A tryptophan marks one edge of the binding site on this type III secretion system chaperone from Hydrogenophaga. Beside it, the target's strands offer a hydrophobic patch, an exposed stretch of backbone and several charged side chains. A minibinder of 69 residues faces this surface.

Target sequence: MDADIIEDCLQRAAELSTVWAVVREQNEDGDAWIVVLEDESLLDVEHDPESGRLVLRTKLGQITQADTRAVFNDLLVRCASAFELPRIGMGPEHRYELLASWPIDPMQIDGLTALLNRVTTQARAWRDIVARPLNLDGSPLTCAQPLDTLALKA

Starting binder: GMAVVYNKEKDTVRAVPEGKVPKEFLENTKEKVVDGRILKYNEKGAVMIAKSKEELREAIKDVVRFARQ

This is the structural model for those sequences.
């Protein structure tokens, strides 16, 4: 898929979403964009030509303290049983990342627009949880808290 | 290095190699210091140089913030 066509898809979807800007990285290694979200966080977008998809990822934060991280990981697993979660993974140095993908289809721009809006909302909510996975009394968060933030606004 | 370029006419932001910035964005510029980096701007738009990938991500935020004011 031509990078100019992909960029056009991103720009058209961004015009109908909460995205602030689509920035193309003109480097020699491939087709990549940085999408600036309305909270000024960055969404990395990369074309995967073998799958014909855009791969979207954004950082959620880091949990360095092992006890706190175990609480957060347990919450992720419990929430996955209760409702549909975005793809959230833990990378090097215990850095969490939200991932999504879109099968590139210039005739389905509404789908990309919806995805950008959903990723913006989900990433903001999960960043807050990564930053503070415990209640003020030290007890673990429950699945109700992500639901209050994520599902009722979609 | 890289340069982040805001084109006011097209309302676009791009990251390009330093030597590929169109000269119209480099002429008759005013300067603003943002987080220790220089943002150059004129009637055509704005440019900020980034010396590393880490600086590039911050420069993108600064240029977009400038463009959206």
């Amino acid at each position: 898929m031509d990078a100019d066509i992909i960029e056009d898809c991103l720009q058209r979807a961004a015009e109908l979403s909460t995205v602030w800007a689509v920035v193309r990285e003109q480097n020699e290694d491939g087709d990549a964009w940085i999408v600036v979200l309305e909270d000024e966080s960055l969404l990395d977008v990369e074309h995967d030509p073998e799958s014909g998809r855009l791969v979207l990822r954004t950082k959620l934060g880091q949990i360095t303290q092992a006890d706190t991280r175990a609480v957060f990981n347990d919450l992720l697993v419990r929430c996955a049983s209760a409702f549909e979660l975005p793809r959230i993974g833990m990378g090097p140095e215990h850095r969490y990342e939200l991932l999504a993908s879109w099968p590139i289809d210039p005739m389905q721009i509404d789908g990309l627009t919806a995805l950008l809006n959903r990723v913006t909302t989900q990433a903001r909510a999960w960043r807050d949880i990564v930053a503070r996975p415990l209640n003020l009394d030290g007890s673990p968060l429950t699945c109700a808290q992500p639901l209050d933030t994520l599902a009722l606004k979609a | 290095g890289m340069a982040v370029v805001y084109n006011k006419e097209k309302d676009t932001v791009r990251a390009v190699p330093e030597g590929k910035v169109p000269k119209e964005f480099l002429e008759n510029t005013k300067e603003k210091v943002v987080d220790g980096r220089i943002l150059k701007y004129n009637e055509k738009g704005a440019v900020m140089i980034a010396k590393s990938k880490e600086e590039l991500r911050e420069a993108i935020k600064d240029v977009v913030r400038f463009a959206r004011q």

Every structure and binding effect here is computed, and none has been measured. The binder's second strand runs along target Val23 to Gln26, while its first helix reaches from that tryptophan, target Trp20, across target Val36, Ile34 and Leu42. Edited residues always belong to the binder. Each step starts from the parent, the best design so far, and its edits are kept only if they improve on it.

Binder Ala15 makes backbone hydrogen bonds with target Arg24 and Gln26, while binder Arg57 and Arg65 form salt bridges with target Asp44 and Glu40, respectively. What follows from Ala15 to Ser, Arg57 to Lys and Arg65 to Lys?

Result: The variant is predicted to bind worse. Its charges are preserved, but it cannot be placed reliably on the target, so the cause is unclear.

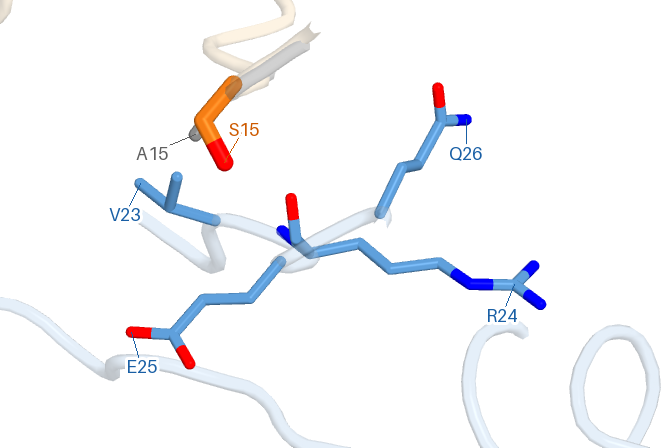
Ala15 to Ser on the parent's pose, with the old side chain gray, the new one orange, and target Val23 through Gln26 blue. Dashes in these pictures mark polar contacts in a single prediction; the description keeps to bonds found in a majority of the models.

Binder Arg14 pairs with target Glu7, binder Val16 grazes target Gln26, and binder Arg57 also rests on target Leu42. How do Arg14 to Lys, Val16 to Ala and Arg57 to Leu fare?

Result: Predicted binding is worse, and the pose is uncertain. Leucine cannot form a salt bridge, which may contribute.

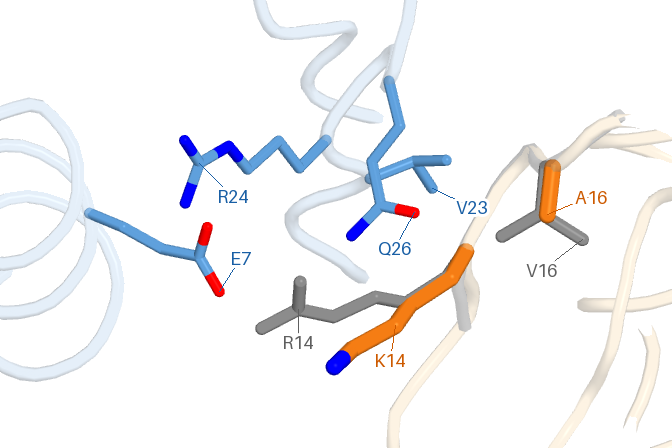
Arg14 to Lys and Val16 to Ala on the parent's pose, near target Glu7, Arg24 and Gln26.

Binder Val13 lies against target Val23, whereas binder Lys53 and Leu56 make no lasting contact. What about Val13 to Ile, Lys53 to Thr and Leu56 to Ala?

Result: This design is predicted to bind worse. Ile13 keeps the contact and adds a backbone hydrogen bond with target Arg24, so the contacts do not explain the decline.

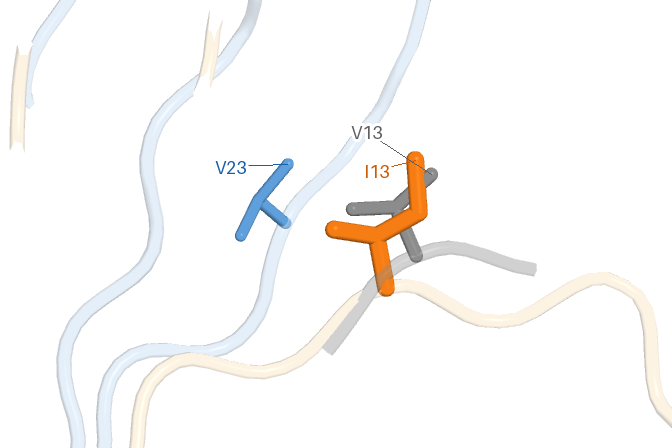
Val13 to Ile beside target Val23.

Suppose Val13 to Ile comes with Phe25 to Val, in a loop off the interface, and Arg68 to Glu, replacing a hydrogen-bond donor to the backbone of target Trp20. What then?

Result: Binding is again predicted to be worse. Ile13 still meets target Val23, but Glu68 only brushes the tryptophan. Glutamate's side chain cannot donate that hydrogen bond, a plausible cost.

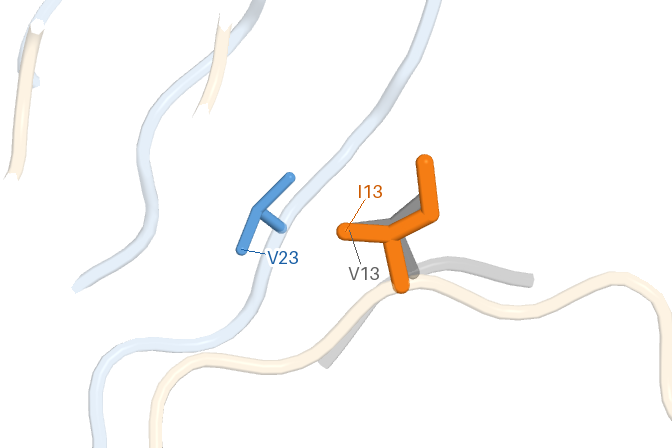
Val13 to Ile, with target Val23 drawn alongside.

Binder Arg14, Arg57 and Arg65 each pair with an acidic target residue. What happens with Arg14 to Met, Arg57 to Lys and Arg65 to Tyr?

Result: The variant is predicted to bind far worse and has no dependable pose. Removing the positive partners of target Glu7 and Glu40 may be responsible.

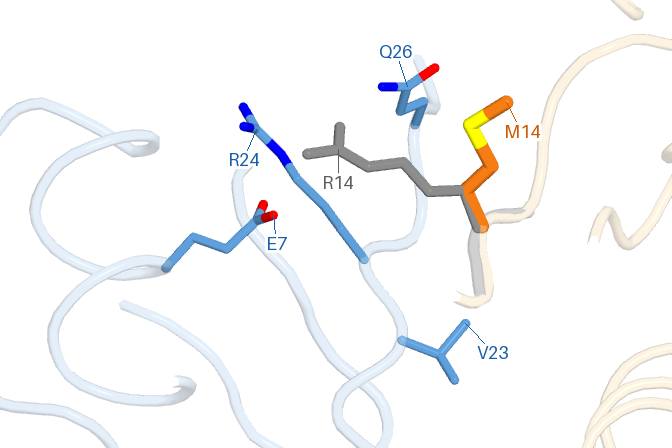
Arg14 to Met on the parent's pose, near target Glu7, Arg24 and Gln26.

The next step combines Val13 to Met, at the contact with target Val23, and Lys53 to Thr, off the interface. Which way does it go?

Result: It is predicted to bind far better and becomes the parent. Met13 touches target Ala21 as well as Val23 and makes a backbone hydrogen bond with target Arg24, while binder Arg65 settles against target Glu40. Methionine's flexible reach is a likely reason, although neither edit is tested alone.

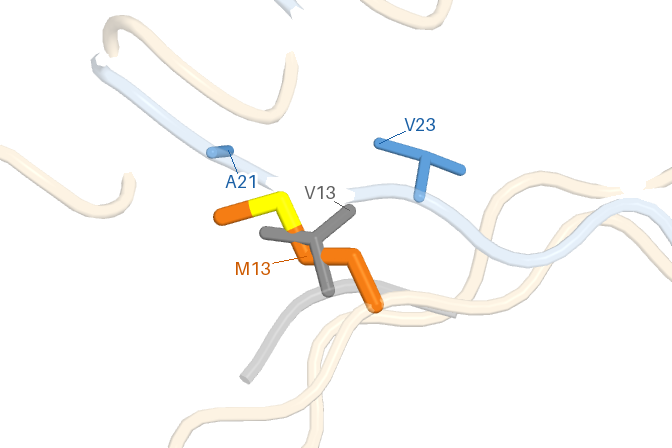
Val13 to Met beside target Ala21 and Val23.

Binder Ala15 pairs with the target's strand, binder Val64 sits against target Trp20, Ala21 and Val36, and binder Arg65 bridges to target Glu40. What comes of Ala15 to Tyr, Val64 to Ala and Arg65 to Lys?

Result: Predicted binding is far worse. Lys65 keeps the salt bridge, but Tyr15 loses the backbone hydrogen bonds, binder Ala64 and Met13 lose target Ala21, and binder Arg14 parts from target Glu7. Disturbed strand pairing and thinner packing may both matter.

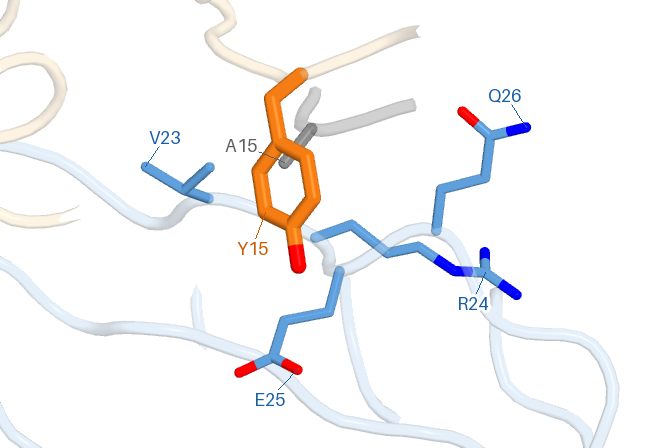
Ala15 to Tyr beside target Val23 through Gln26.

Binder Arg14 and Arg57 form salt bridges, yet they also lie near like charges, target Arg24 and Lys59. What do Arg14 to Lys and Arg57 to Leu do?

Result: The design is predicted to bind worse. Lys14 hardly reaches the target, and Leu57 retains only target Leu42. Losing the bridges seems to outweigh any relief from repulsion.

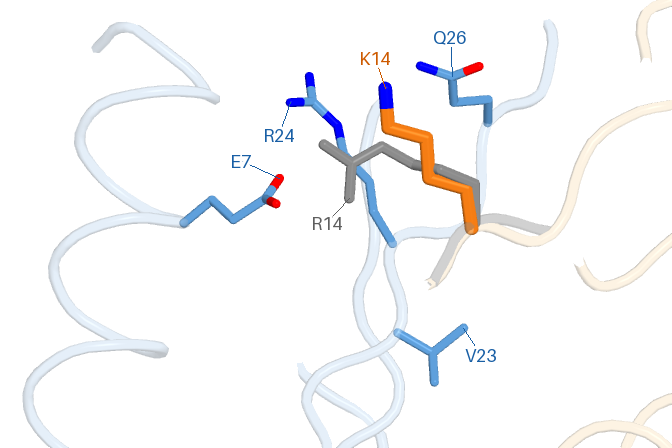
Arg14 to Lys near target Glu7, Val23, Arg24 and Gln26.

Binder Ile60 nestles against target Val23 and Ile34, and binder Arg14 and Val16 both touch target Gln26. How about Arg14 to Ala, Val16 to Leu and Ile60 to Trp?

Result: Far worse binding is predicted, with no trustworthy pose. Tryptophan may be too bulky for this spot, and alanine gives up the arginine's charge and reach.

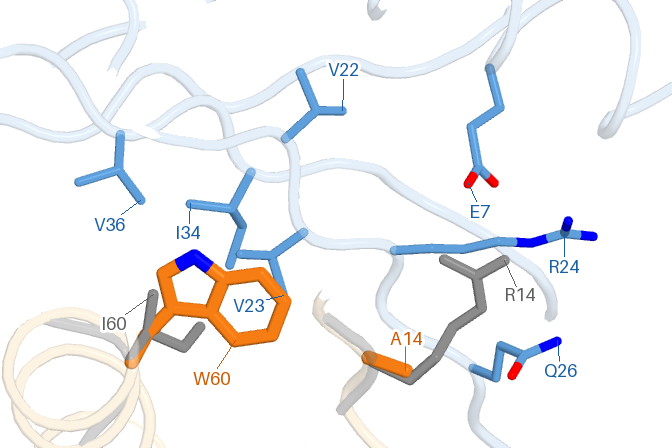
Ile60 to Trp and Arg14 to Ala on the parent's pose, near target Glu7, Val23 and Ile34.

Binder Arg14, Arg57 and Arg68 engage target Glu7, Asp44 and the Trp20 backbone, respectively. What is the effect of Arg14 to Val, Arg57 to Gln and Arg68 to Tyr?

Result: This variant is predicted to bind worse. Gln57 stays on target Leu42 and hydrogen-bonds to target Lys59, but Val14 and Tyr68 make only glancing contact. The new bond apparently cannot replace the arginines' polar links.

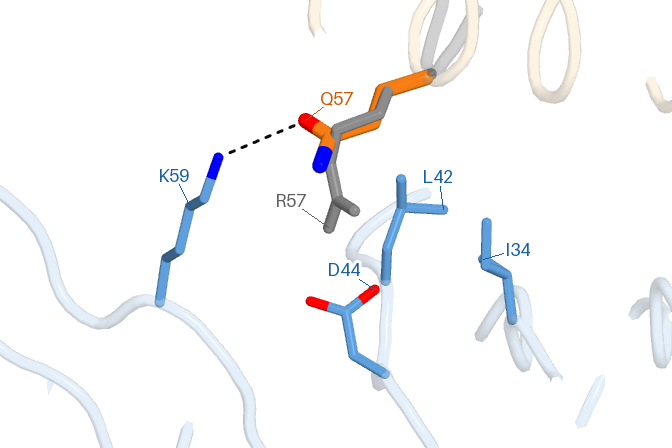
Arg57 to Gln among target Ile34, Leu42, Asp44 and Lys59.

Binder Ala15 touches target Glu25, binder Pro17 skims target Gln26, and binder Arg57 pairs with target Asp44. Where do Ala15 to Lys, Pro17 to Ala and Arg57 to Ile lead?

Result: The design is predicted to bind far worse, even though Lys15 keeps its backbone bonds and gains a salt bridge with target Glu25. The bridge to target Asp44 disappears and binder Lys61 leaves target Leu42, suggesting a less well seated helix. Losing proline's rigidity could also contribute.

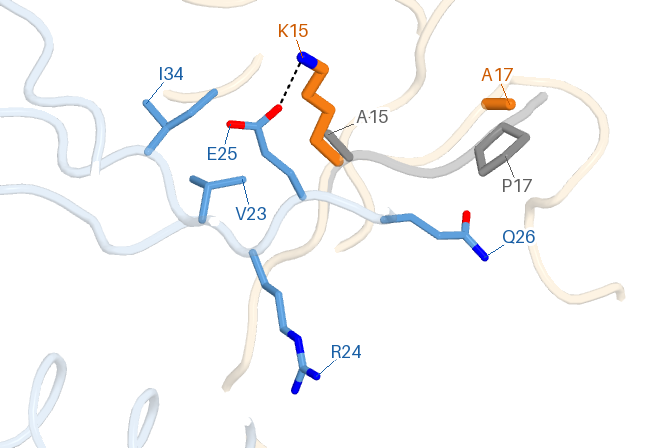
Ala15 to Lys and Pro17 to Ala near target Val23 through Gln26 and Ile34.

Binder Val16 touches target Gln26, binder Arg57 pairs with target Asp44, and binder Lys61 lies on target Glu40 and Leu42. What of Val16 to Arg, Arg57 to Lys and Lys61 to Arg?

Result: Predicted binding is worse. Lys57 keeps the bridge, Arg16 hydrogen-bonds to target Gln26, and Arg61 bonds to the backbone of target Glu40. These contacts leave the decline unexplained.

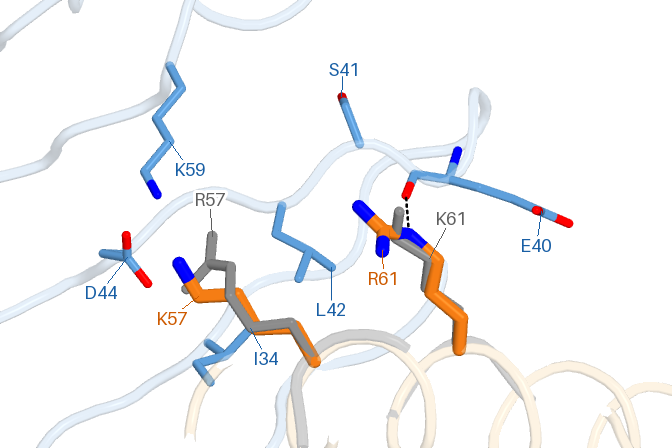
Arg57 to Lys and Lys61 to Arg near target Glu40, Leu42, Asp44 and Lys59.

Consider Asn7 to Asp, Val16 to Ile and Ala59 to Ser, where only the valine has a steady partner, target Gln26. What should we expect?

Result: The variant is predicted to bind better, and all three edits pass into the parent. Ile16 keeps the same partner, while binder Arg14 stops leaning on target Arg24. The contacts offer no clear reason for the gain.

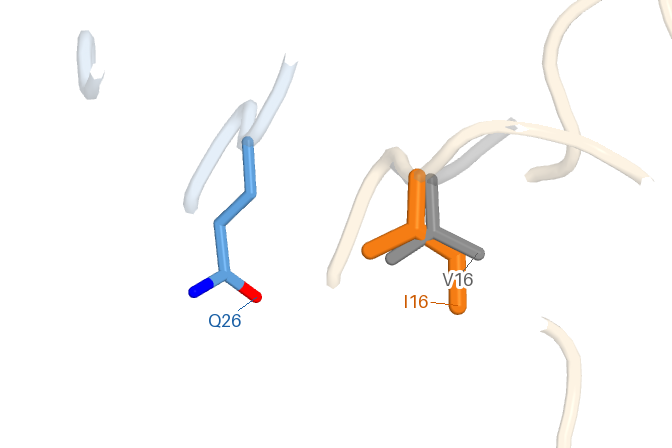
Val16 to Ile beside target Gln26.

Binder Met13 covers target Ala21 and Val23, binder Leu56 just reaches target Glu25, and binder Arg65 pairs with target Glu40. How do Met13 to Arg, Leu56 to Phe and Arg65 to Lys turn out?

Result: Better binding is predicted, making this the parent. Arg13 gives up target Ala21 but keeps target Val23 and the backbone bond. Phe56 lies against target Glu25 and Ile34, and Lys65 keeps its bridge while joining binder Arg68 against target Trp20. Broader packing along the helix may explain the gain, though no edit is isolated.

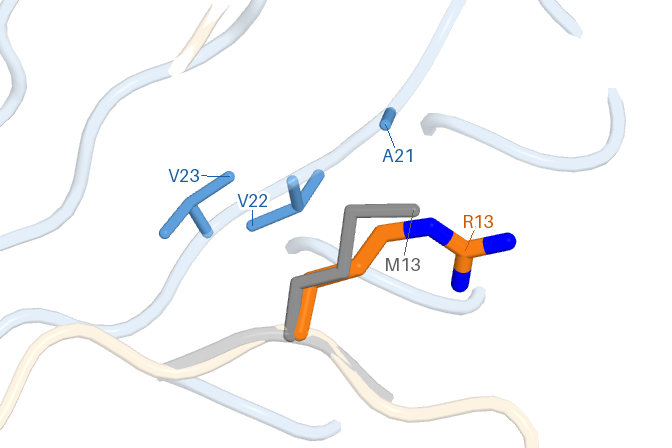
Met13 to Arg beside target Ala21, Val22 and Val23.

Binder Ile60 contacts target Val23 and Ile34, and a turn along the helix, binder Val64 contacts target Trp20, Ala21 and Val36. What follows from Ile60 to Lys and Val64 to Met?

Result: The design is predicted to bind far worse, and its position is unresolved. Burying a charge among hydrophobic residues is probably costly, and methionine may crowd its neighbours.

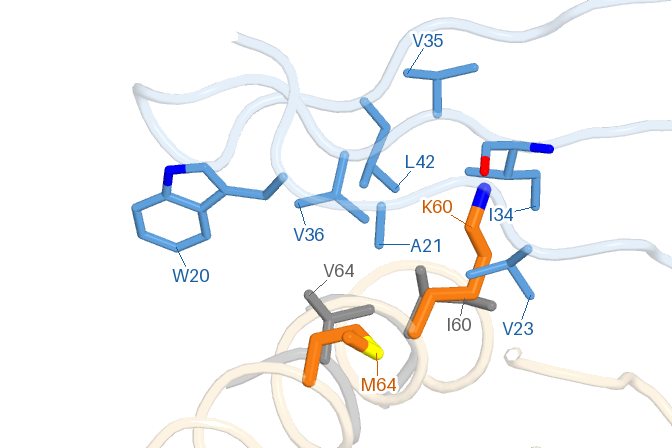
Ile60 to Lys and Val64 to Met on the parent's pose, near target Trp20, Val23, Ile34 and Val36.

Binder Val33, in the third strand, has no regular target contact, while binder Arg57 still meets target Leu42 and Asp44. What happens with Val33 to Asp and Arg57 to Leu?

Result: Predicted binding is far worse. Leu57 keeps target Leu42 but loses the bridge. The pose shifts, binder Phe56 leaves target Glu25, and binder Arg68 loses its hydrogen bond. Aspartate, a poor strand former, may also unsettle the binder's fold.

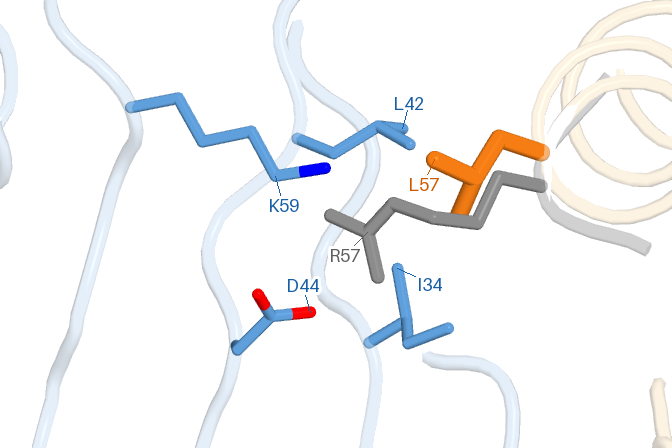
Arg57 to Leu among target Ile34, Leu42, Asp44 and Lys59.

In this parent, binder Arg13 rests on target Val23, and binder Arg14 hydrogen-bonds to target Gln26. What about Arg13 to Met with Arg14 to Gln?

Result: This pair is predicted to bind worse. Met13 regains target Ala21, but Gln14 loses the hydrogen bond and binder Arg68 no longer lies against target Trp20. Those losses, or the reduced positive charge, may account for it.

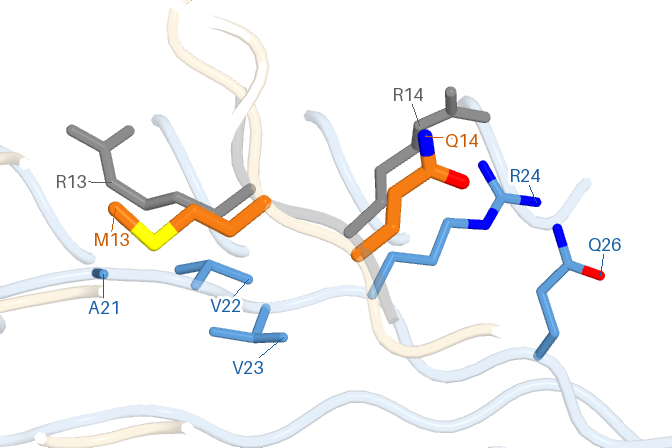
Arg13 to Met and Arg14 to Gln near target Ala21, Val23, Arg24 and Gln26.

Binder Arg13 shares a backbone hydrogen bond with target Arg24, binder Ile16 now grazes target Gln26, and binder Arg68 bonds to target Trp20. How do Arg13 to Glu, Ile16 to Met and Arg68 to Met fare?

Result: Far worse binding is predicted. Both hydrogen bonds vanish and Met16 loses contact, although binder Arg14 recovers its bridge to target Glu7. The missing bonds, and a more negative binder facing an acidic target, are plausible causes.

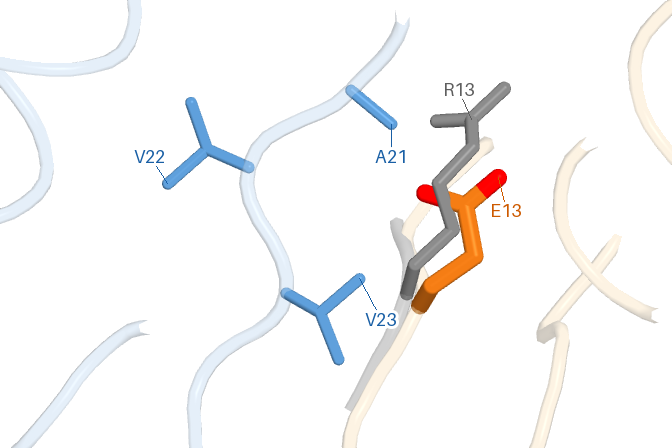
Arg13 to Glu beside target Ala21, Val22 and Val23.

The best design is therefore the parent that emerges from Met13 to Arg, Leu56 to Phe and Arg65 to Lys. It also carries Asp7, Ile16, Thr53 and Ser59 from earlier steps. Its interface is modelled with confidence, and it is predicted to bind far better than the starting binder.

Final binder: GMAVVYDKEKDTRRAIPEGKVPKEFLENTKEKVVDGRILKYNEKGAVMIAKSTEEFRESIKDVVKFARQ

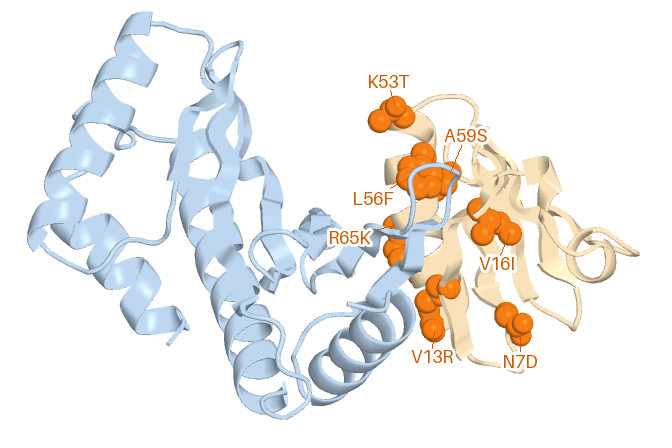
The final complex, with the target pale blue, the binder pale orange, and side chains that differ from the start as orange spheres.

What, then, does this target want? Because the edits come in groups, each preference is an inference. Along the binder's strand, the predictions favor backbone pairing of positions 13 and 15 with target Arg24 and Gln26. That goes with a long, unbranched arginine or methionine at 13 over target Val23, arginine at 14 and a small alanine at 15.

Along the helix, they favor a hydrophobic centre of binder Phe56, Ile60 and Val64, covering target Ile34, Val23, Val36, Ala21 and Trp20. Long, positive binder side chains surround it: Arg57 for target Asp44, Lys61 against target Leu42, lysine or arginine at 65 for target Glu40, and Arg68 for the backbone of target Trp20.

The predictions disfavor designs that put great bulk or a charge at binder position 60, acids at 13 or 68, or anything other than arginine at 14 or 57, even lysine. They also favor preserving strand pairing and helix packing together over gaining an extra polar contact at the edge.